Scientist: The target is a Rap1a immunity protein domain-containing protein from Alphaproteobacteria, possibly just one domain of it: MILAGGMIVSSTGAAQALTADDVLNNMTTDQRYSYIAGVVGGLAYSRYLREQPDQAGMSCIYDWYHDAETDSWPQIATWFARHPDRQVEPLLYVLIKRECGE

The starting design is a 77-residue minibinder: MDLIKAVESGDEDAILEFMKIAYDNADKISKEEKKELLKIALNGIKRFAKLYPGDEDVFYLYAYLSALKQKFIIVSQ

Structure prediction before any mutation:
């Protein structure tokens, strides 16, 4: 049985994962930093779960993200600007892999 | 004991109190002070993690630090 009236909506209803361009250009400052902080926190926690009781990988992620001297946000913004159509989570993972290894 | 010294010793309650004070006063803190306060809190959390390996309160502390950083960024624009 086919439900009428939903065909165009199903095409437009497909959620796009948030892209680097969305973060850079389509969010308020509050939204941008909240979203990025959430993704970084999730990656750090996932790293801890995989490596526990070793905390070095998790600590490296948080050290990088919070280091006031090297400020992670310009690094993130530069990386995102090079890859505007890519999803946020894979891009952050690549950057964290470069900073802290696998 | 000086609150900053307690933070630097890795005392969980001192770290939370320090970050709460910074959070609540974020609009009164200079840009240079914000950087220093984030550094003190981060180092305190790292000390806590070394003293109490496996204590998952470390994730609560890091979550609060991320919220503090965000607050500092928002009030600075």
């Amino acid at each position: 049985m086919i439900l009428a009236g939903g065909m165009i909506v199903s095409s437009t209803g497909a959620a796009q994962a948030l892209t680097a361009d969305d973060v850079l250009n389509n969010m308020t400052t509050d939204q941008r930093y909240s979203y990025i902080a959430g993704v970084v926190g999730g990656l750090a926690y996932s790293r801890y779960l995989r490596e526990q009781p070793d905390q070095a990988g998790m600590s490296c992620i948080y050290d990088w993200y919070h280091d006031a001297e090297t400020d992670s946000w310009p690094q993130i913004a530069t990386w995102f600007a090079r890859h505007p159509d890519r999803q946020v989570e894979p891009l952050l993972y690549v950057l964290i892999k470069r900073e802290c290894g696998e | 004991m000086d609150l900053i010294k307690a933070v630097e010793s890795g005392d969980e309650d001192a770290i939370l109190e320090f970050m709460k004070i910074a959070y609540d006063n974020a609009d009164k803190i200079s840009k240079e002070e914000k950087k220093e306060l984030l550094k003190i809190a981060l180092n305190g959390i790292k000390r806590f993690a070394k003293l109490y390996p496996g204590d998952e309160d470390v994730f609560y502390l890091y979550a609060y630090l991320s919220a503090l950083k965000q607050k500092f960024i928002i009030v600075s624009q």

Where do they meet?

Colleague: All structures and binding effects here are inferred by computation, not observed. The site is mostly helical. The binder's helix 4 runs from target Y45, Y48 and M58, past Y62 and H66, to Y33, S34, D30 and T29. Its helix 3 lies against target D63, H66 and A68.

Scientist: The first step is I74K, in helix 4. Does it make a worse binder than the start?

Colleague: No, it is predicted to bind better, and it becomes the template, the best design so far. I74 rests against target D30, while K74 has no stable contact. Lysine plausibly suits that acidic neighbourhood, but the contacts don't establish this. Elsewhere, the backbone of binder G54 gains a hydrogen bond to target Q55, and binder Q70 loses its bond to D30.

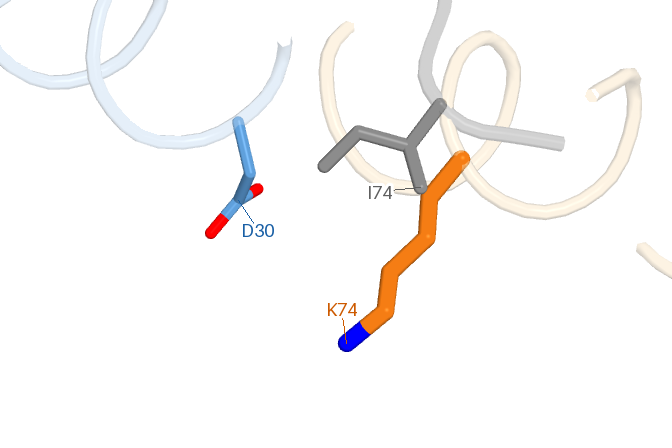
I74K beside target D30, with the old side chain gray, the new one orange and target residues blue. In every panel, a dashed line is a polar contact in that particular model; the description keeps to bonds found in a majority of the models.

Scientist: How does P53I, in the loop before helix 4, fare against the template?

Colleague: It fares worse in the prediction, so proline stays. Binder P53 only grazes target Q55, yet the isoleucine variant cannot be placed reliably. Proline's rigid ring may help shape the loop.

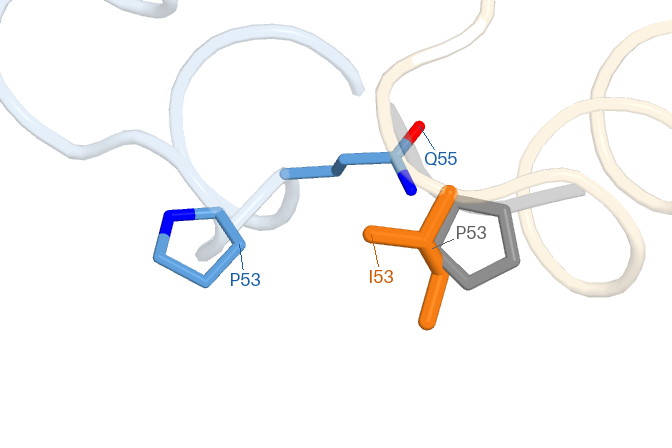
P53I on the binder, with the target's own P53 and Q55.

Scientist: Tell me whether S66F, in helix 4, affects binding.

Colleague: It seems to: predicted binding weakens greatly, and the edit is dropped. Serine hydrogen-bonds to target H66, whereas phenylalanine leaves the binder's position uncertain. There is probably too little room for a ring.

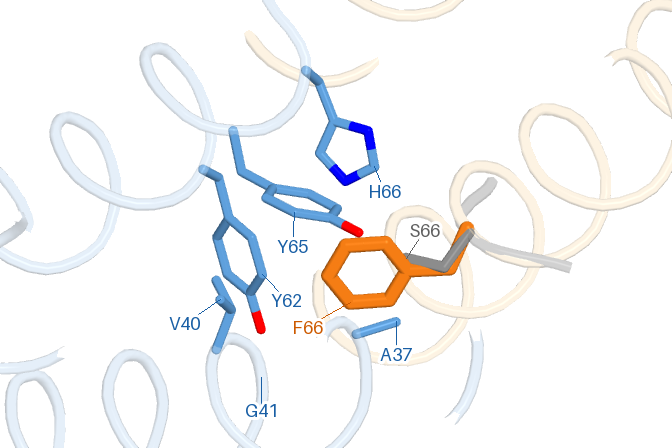
S66F among target A37, V40, G41, Y62, Y65 and H66.

Scientist: Is L42F, in helix 3, a gain or a loss?

Colleague: A predicted gain, and it is carried forward. Leucine touches target H66, while phenylalanine extends across D63, H66 and D67, so a broad, flat ring may cover this surface better. Binder Y62 also gains contact with target H66, and binder I73 with target T29. Binder K46 stops packing against D63, and binder S66 loses its hydrogen bond to H66.

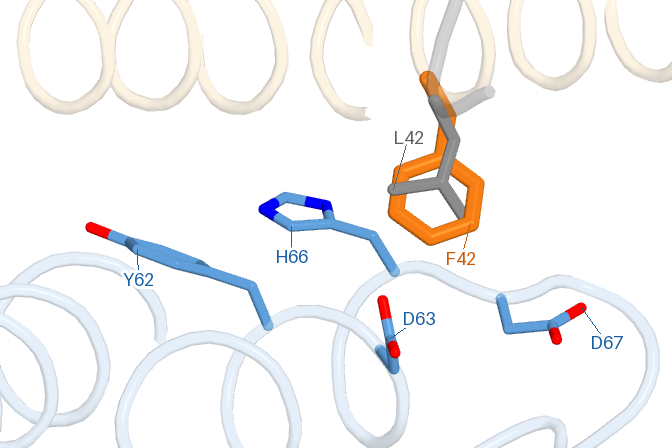
L42F with target Y62, D63, H66 and D67.

Scientist: Characterise the outcome of F59I, in helix 4.

Colleague: Severely impaired binding is predicted, so the template stands. F59 nestles among target Y45, Y48, M58 and Y62, and with isoleucine no dependable arrangement emerges. Isoleucine is hydrophobic too, but probably lacks the reach and flat face that this aromatic pocket suits.

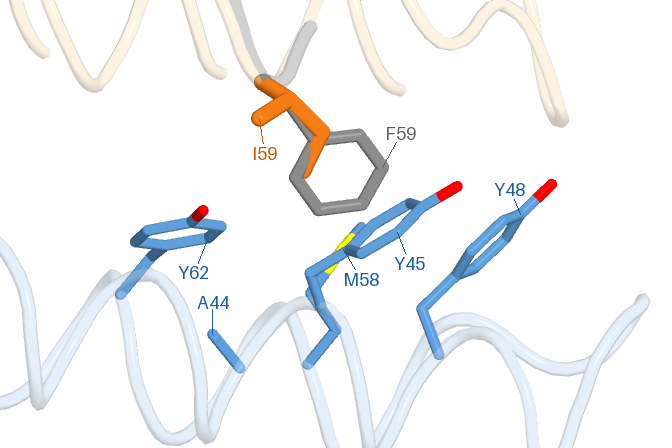
F59I among target A44, Y45, Y48, M58 and Y62.

Scientist: Is the binder worse after S66A?

Colleague: No, it is expected to bind better, and A66 joins the template. By now the serine only brushes target A37, Y65 and H66, and alanine likewise brushes Y33 and A37. Removing a hydroxyl that has no target partner may make burial cheaper, without the bulk of phenylalanine.

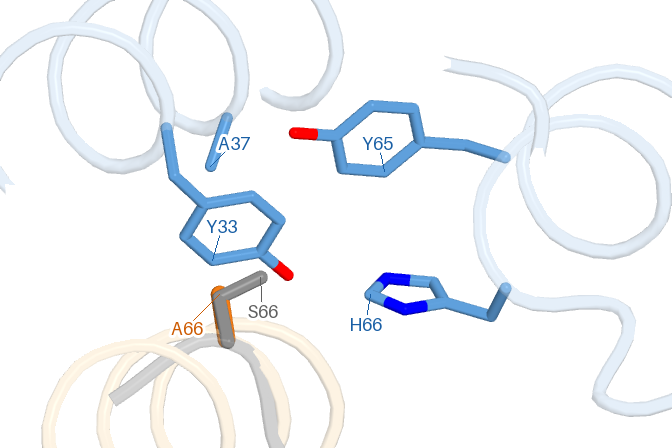
S66A with target Y33, A37, Y65 and H66.

Scientist: How does L65M, next door in helix 4, fare?

Colleague: Worse, as modelled, so leucine stays. Both side chains lie against target H66, though a salt bridge that the template now has between binder K74 and target D30 disappears. Flexible methionine may fit less snugly, but the local contacts don't show why it loses.

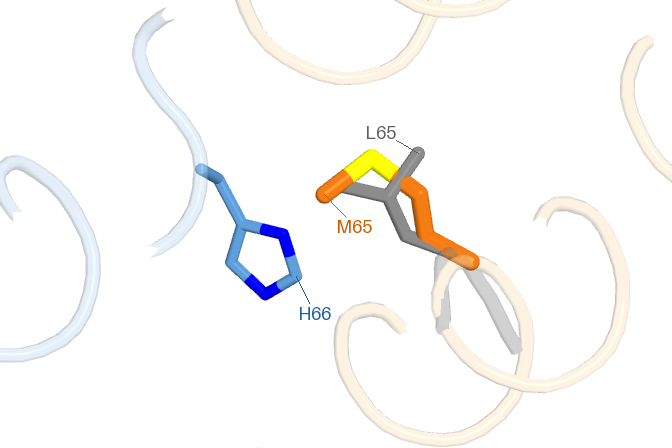
L65M beside target H66.

Scientist: Does L65V affect binding?

Colleague: Apparently so: computed binding weakens sharply, and valine is not kept. Leucine's contact with target H66 gives way to an uncertain placement of the binder. Valine is shorter and less comfortable in a helix. Together with methionine, it suggests that leucine's particular shape matters.

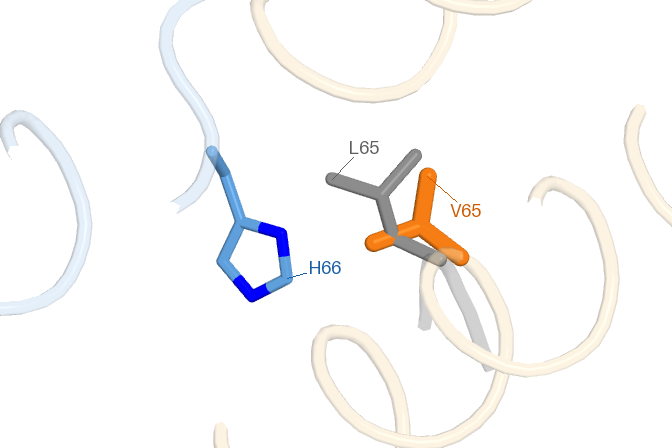
L65V beside target H66.

Scientist: Would you call E56L, early in helix 4, a gain or a loss?

Colleague: A large predicted loss, so glutamate remains. Either residue leans on target Y48. The backbone of binder A49 gains a hydrogen bond to target Q55, but that of binder G54 loses its bond to Y48, and binder K74 loses its salt bridge to target D30. A polar residue may help seat the adjoining loop.

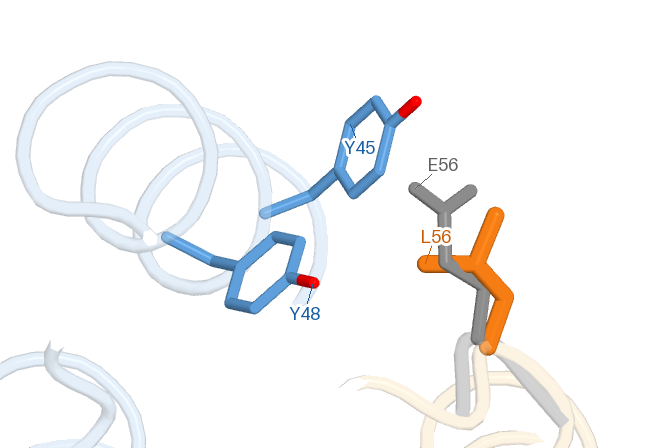
E56L with target Y45 and Y48.

Scientist: What is the binding outcome of F59V?

Colleague: Heavily impaired binding, by the prediction, and the template is unchanged. Valine keeps contact with target Y45 but gives up Y48, M58 and Y62, and binder K74 again loses its salt bridge. Like isoleucine, it seems too small to fill the pocket.

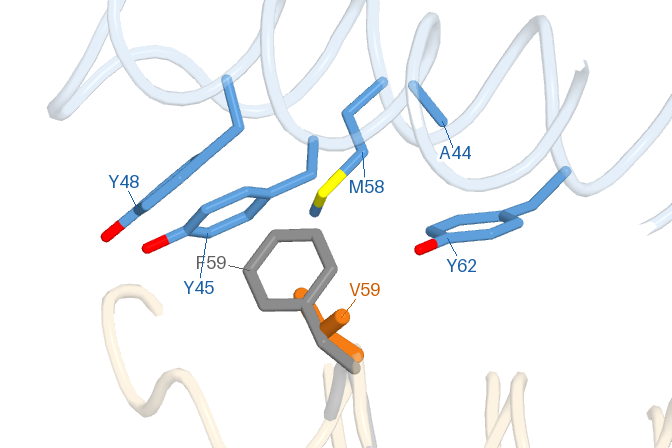
F59V among target A44, Y45, Y48, M58 and Y62.

Scientist: Does L38H, in helix 3, leave the binder worse than the template?

Colleague: No, modelled binding is better, and H38 is kept. Leucine has no lasting contact, whereas histidine settles against target H66, perhaps helping binder F42, Y62 and L65 to enclose it. Binder Q70 regains its hydrogen bond to target D30 while losing contact with Y33, and binder K74's salt bridge goes. That bridge is therefore unlikely to explain the earlier losses by itself.

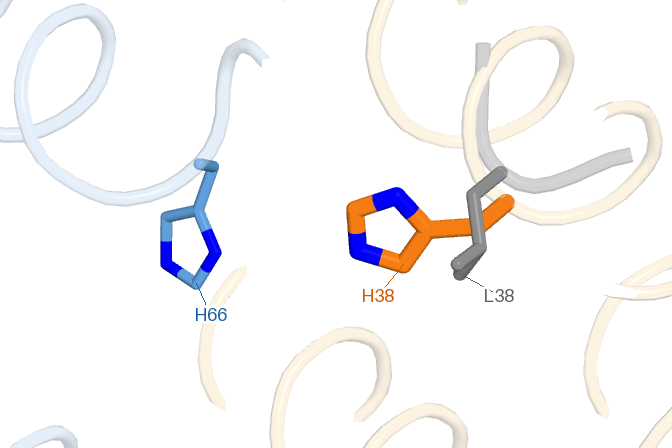
L38H beside target H66.

Scientist: How does F59I fare on this template?

Colleague: Far worse again in the prediction, and F59 stays. The ring's contacts with target Y45, Y48, M58 and Y62 are replaced by a complex too uncertain to read. The improvements elsewhere apparently cannot compensate.

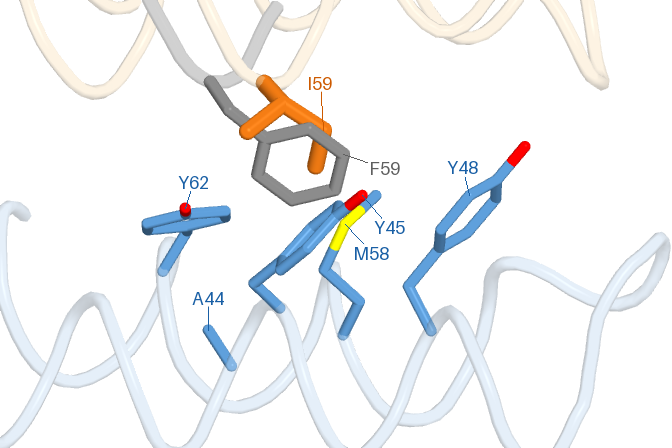
F59I on the updated template, with target A44, Y45, Y48, M58 and Y62.

Scientist: Tell me whether F42N changes binding.

Colleague: It seems to: expected binding falls steeply, so F42 is retained. Phenylalanine covers target D63, H66 and D67, while asparagine hardly reaches H66. Binder H38 gains a hydrogen bond to H66, and binder K69 trades packing against target Y33 for a bond to the Y65 backbone. Binder Q70 leaves target D30 and touches Y33. The new bonds don't appear to repay the loss of the ring.

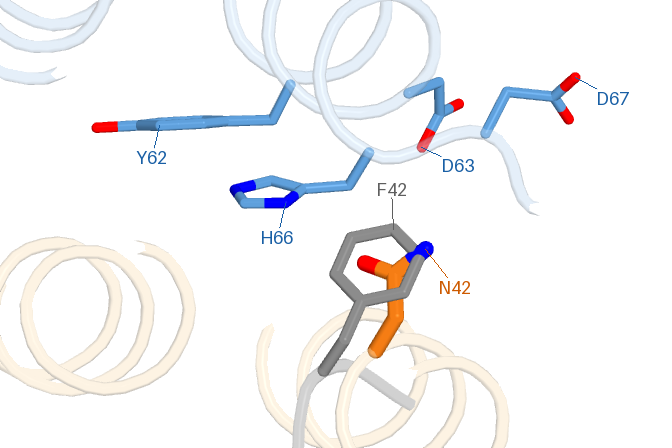
F42N with target Y62, D63, H66 and D67.

Scientist: Is Y62Q, in the binder's helix 4, a gain or a loss?

Colleague: A large computed loss, and it is discarded. The binder's tyrosine lies against target Y62 and H66, while the glutamine variant finds no convincing placement. A flexible amide is probably a poor substitute for a ring between these aromatic partners.

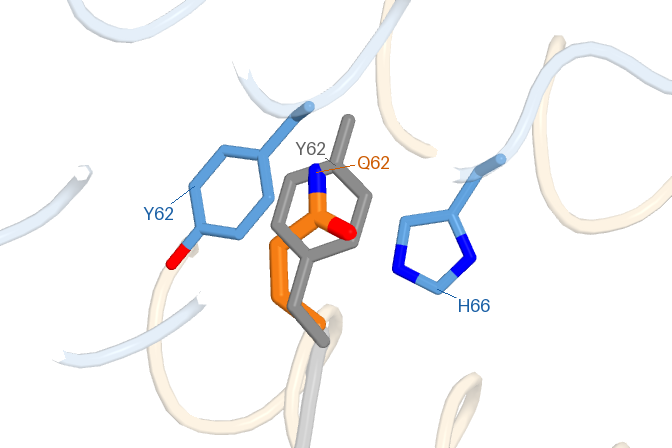
Y62Q on the binder, with target Y62 and H66.

Scientist: Characterise the outcome of N43R, in helix 3.

Colleague: Essentially unchanged binding is predicted, so N43 stays. Neither side chain engages the target steadily, and the added charge appears to find no partner there.

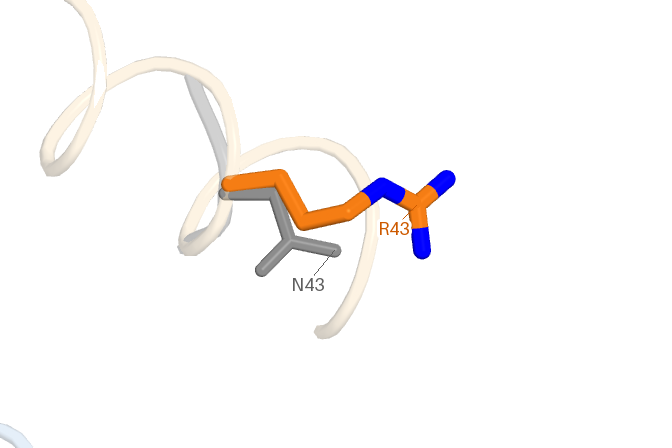
N43R, with no target residue near enough to draw.

Scientist: Is the binder worse after S76N, at the end of helix 4?

Colleague: No, it is predicted to bind about the same, and the template keeps serine. One small polar residue replaces another, and neither holds a contact with the target.

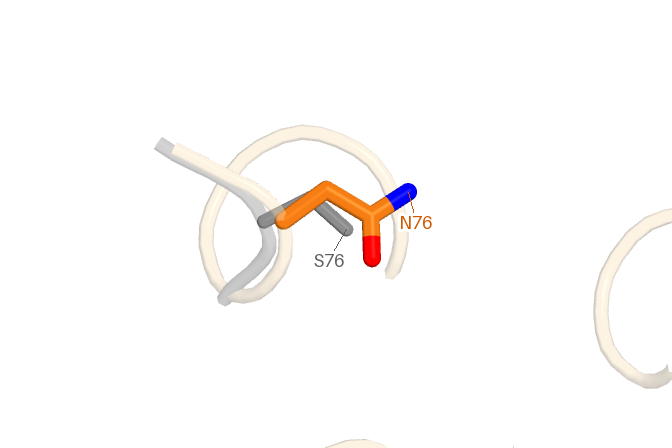
S76N, with no target residue near enough to draw.

Scientist: How does M19I, in helix 2, fare?

Colleague: About equally, as modelled, so this step leaves the template alone. Neither residue makes a persistent target contact, and the binder seems to tolerate the hydrophobic swap.

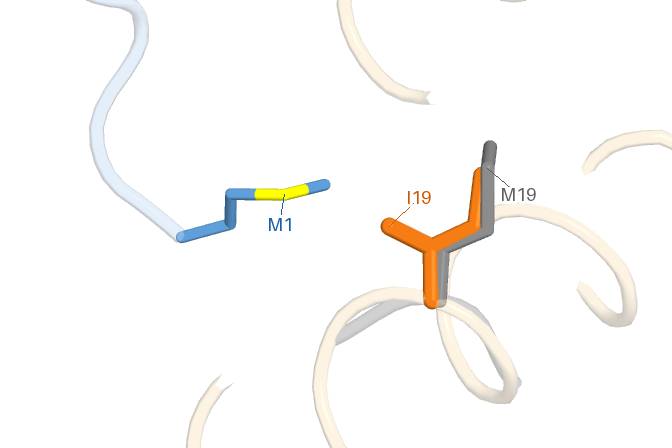
M19I with target M1.

Scientist: Which design is best overall?

Colleague: The one carrying L38H, L42F, S66A and I74K. It is predicted to bind far better than the start, with a confidently modelled interface: MDLIKAVESGDEDAILEFMKIAYDNADKISKEEKKELHKIAFNGIKRFAKLYPGDEDVFYLYAYLAALKQKFIKVSQ

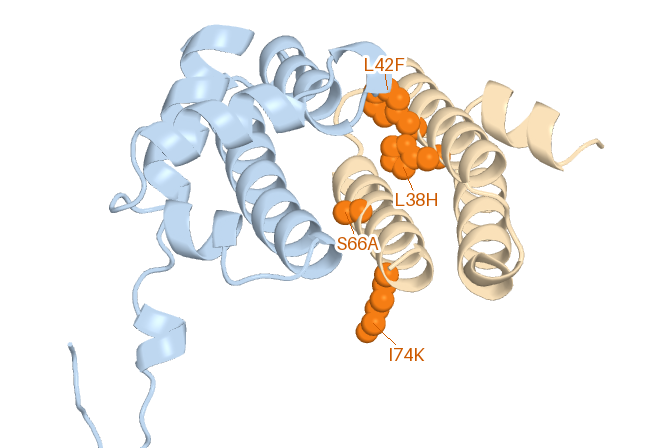
The final complex, with the target pale blue, the binder pale orange and side chains that differ from the start as orange spheres.

Scientist: What does this target want from a binder?

Colleague: The predictions favor aromatic rings at the centre: binder F59 in the pocket of target Y45, Y48, M58 and Y62, binder Y62 against target Y62 and H66, and binder F42 across target D63, H66 and D67. Binder H38 and L65 complete the packing around H66, and binder position 66 does best with a small alanine.

Toward the edges they favor mostly polar residues. Binder E56 and the G54 backbone meet target Y48, and binder K74 lies against target D30. Binder K46 pairs with target D63, while binder K69, Q70, I73 and Q77 cover the patch of target T29, D30, Y33 and S34, though no edit tests these.

They argue against replacing the central rings with smaller side chains, putting bulk at binder position 66, exchanging L65 for methionine or valine, or putting branched hydrophobic residues in place of binder P53 or E56. The swaps at binder positions 19, 43 and 76 make little predicted difference.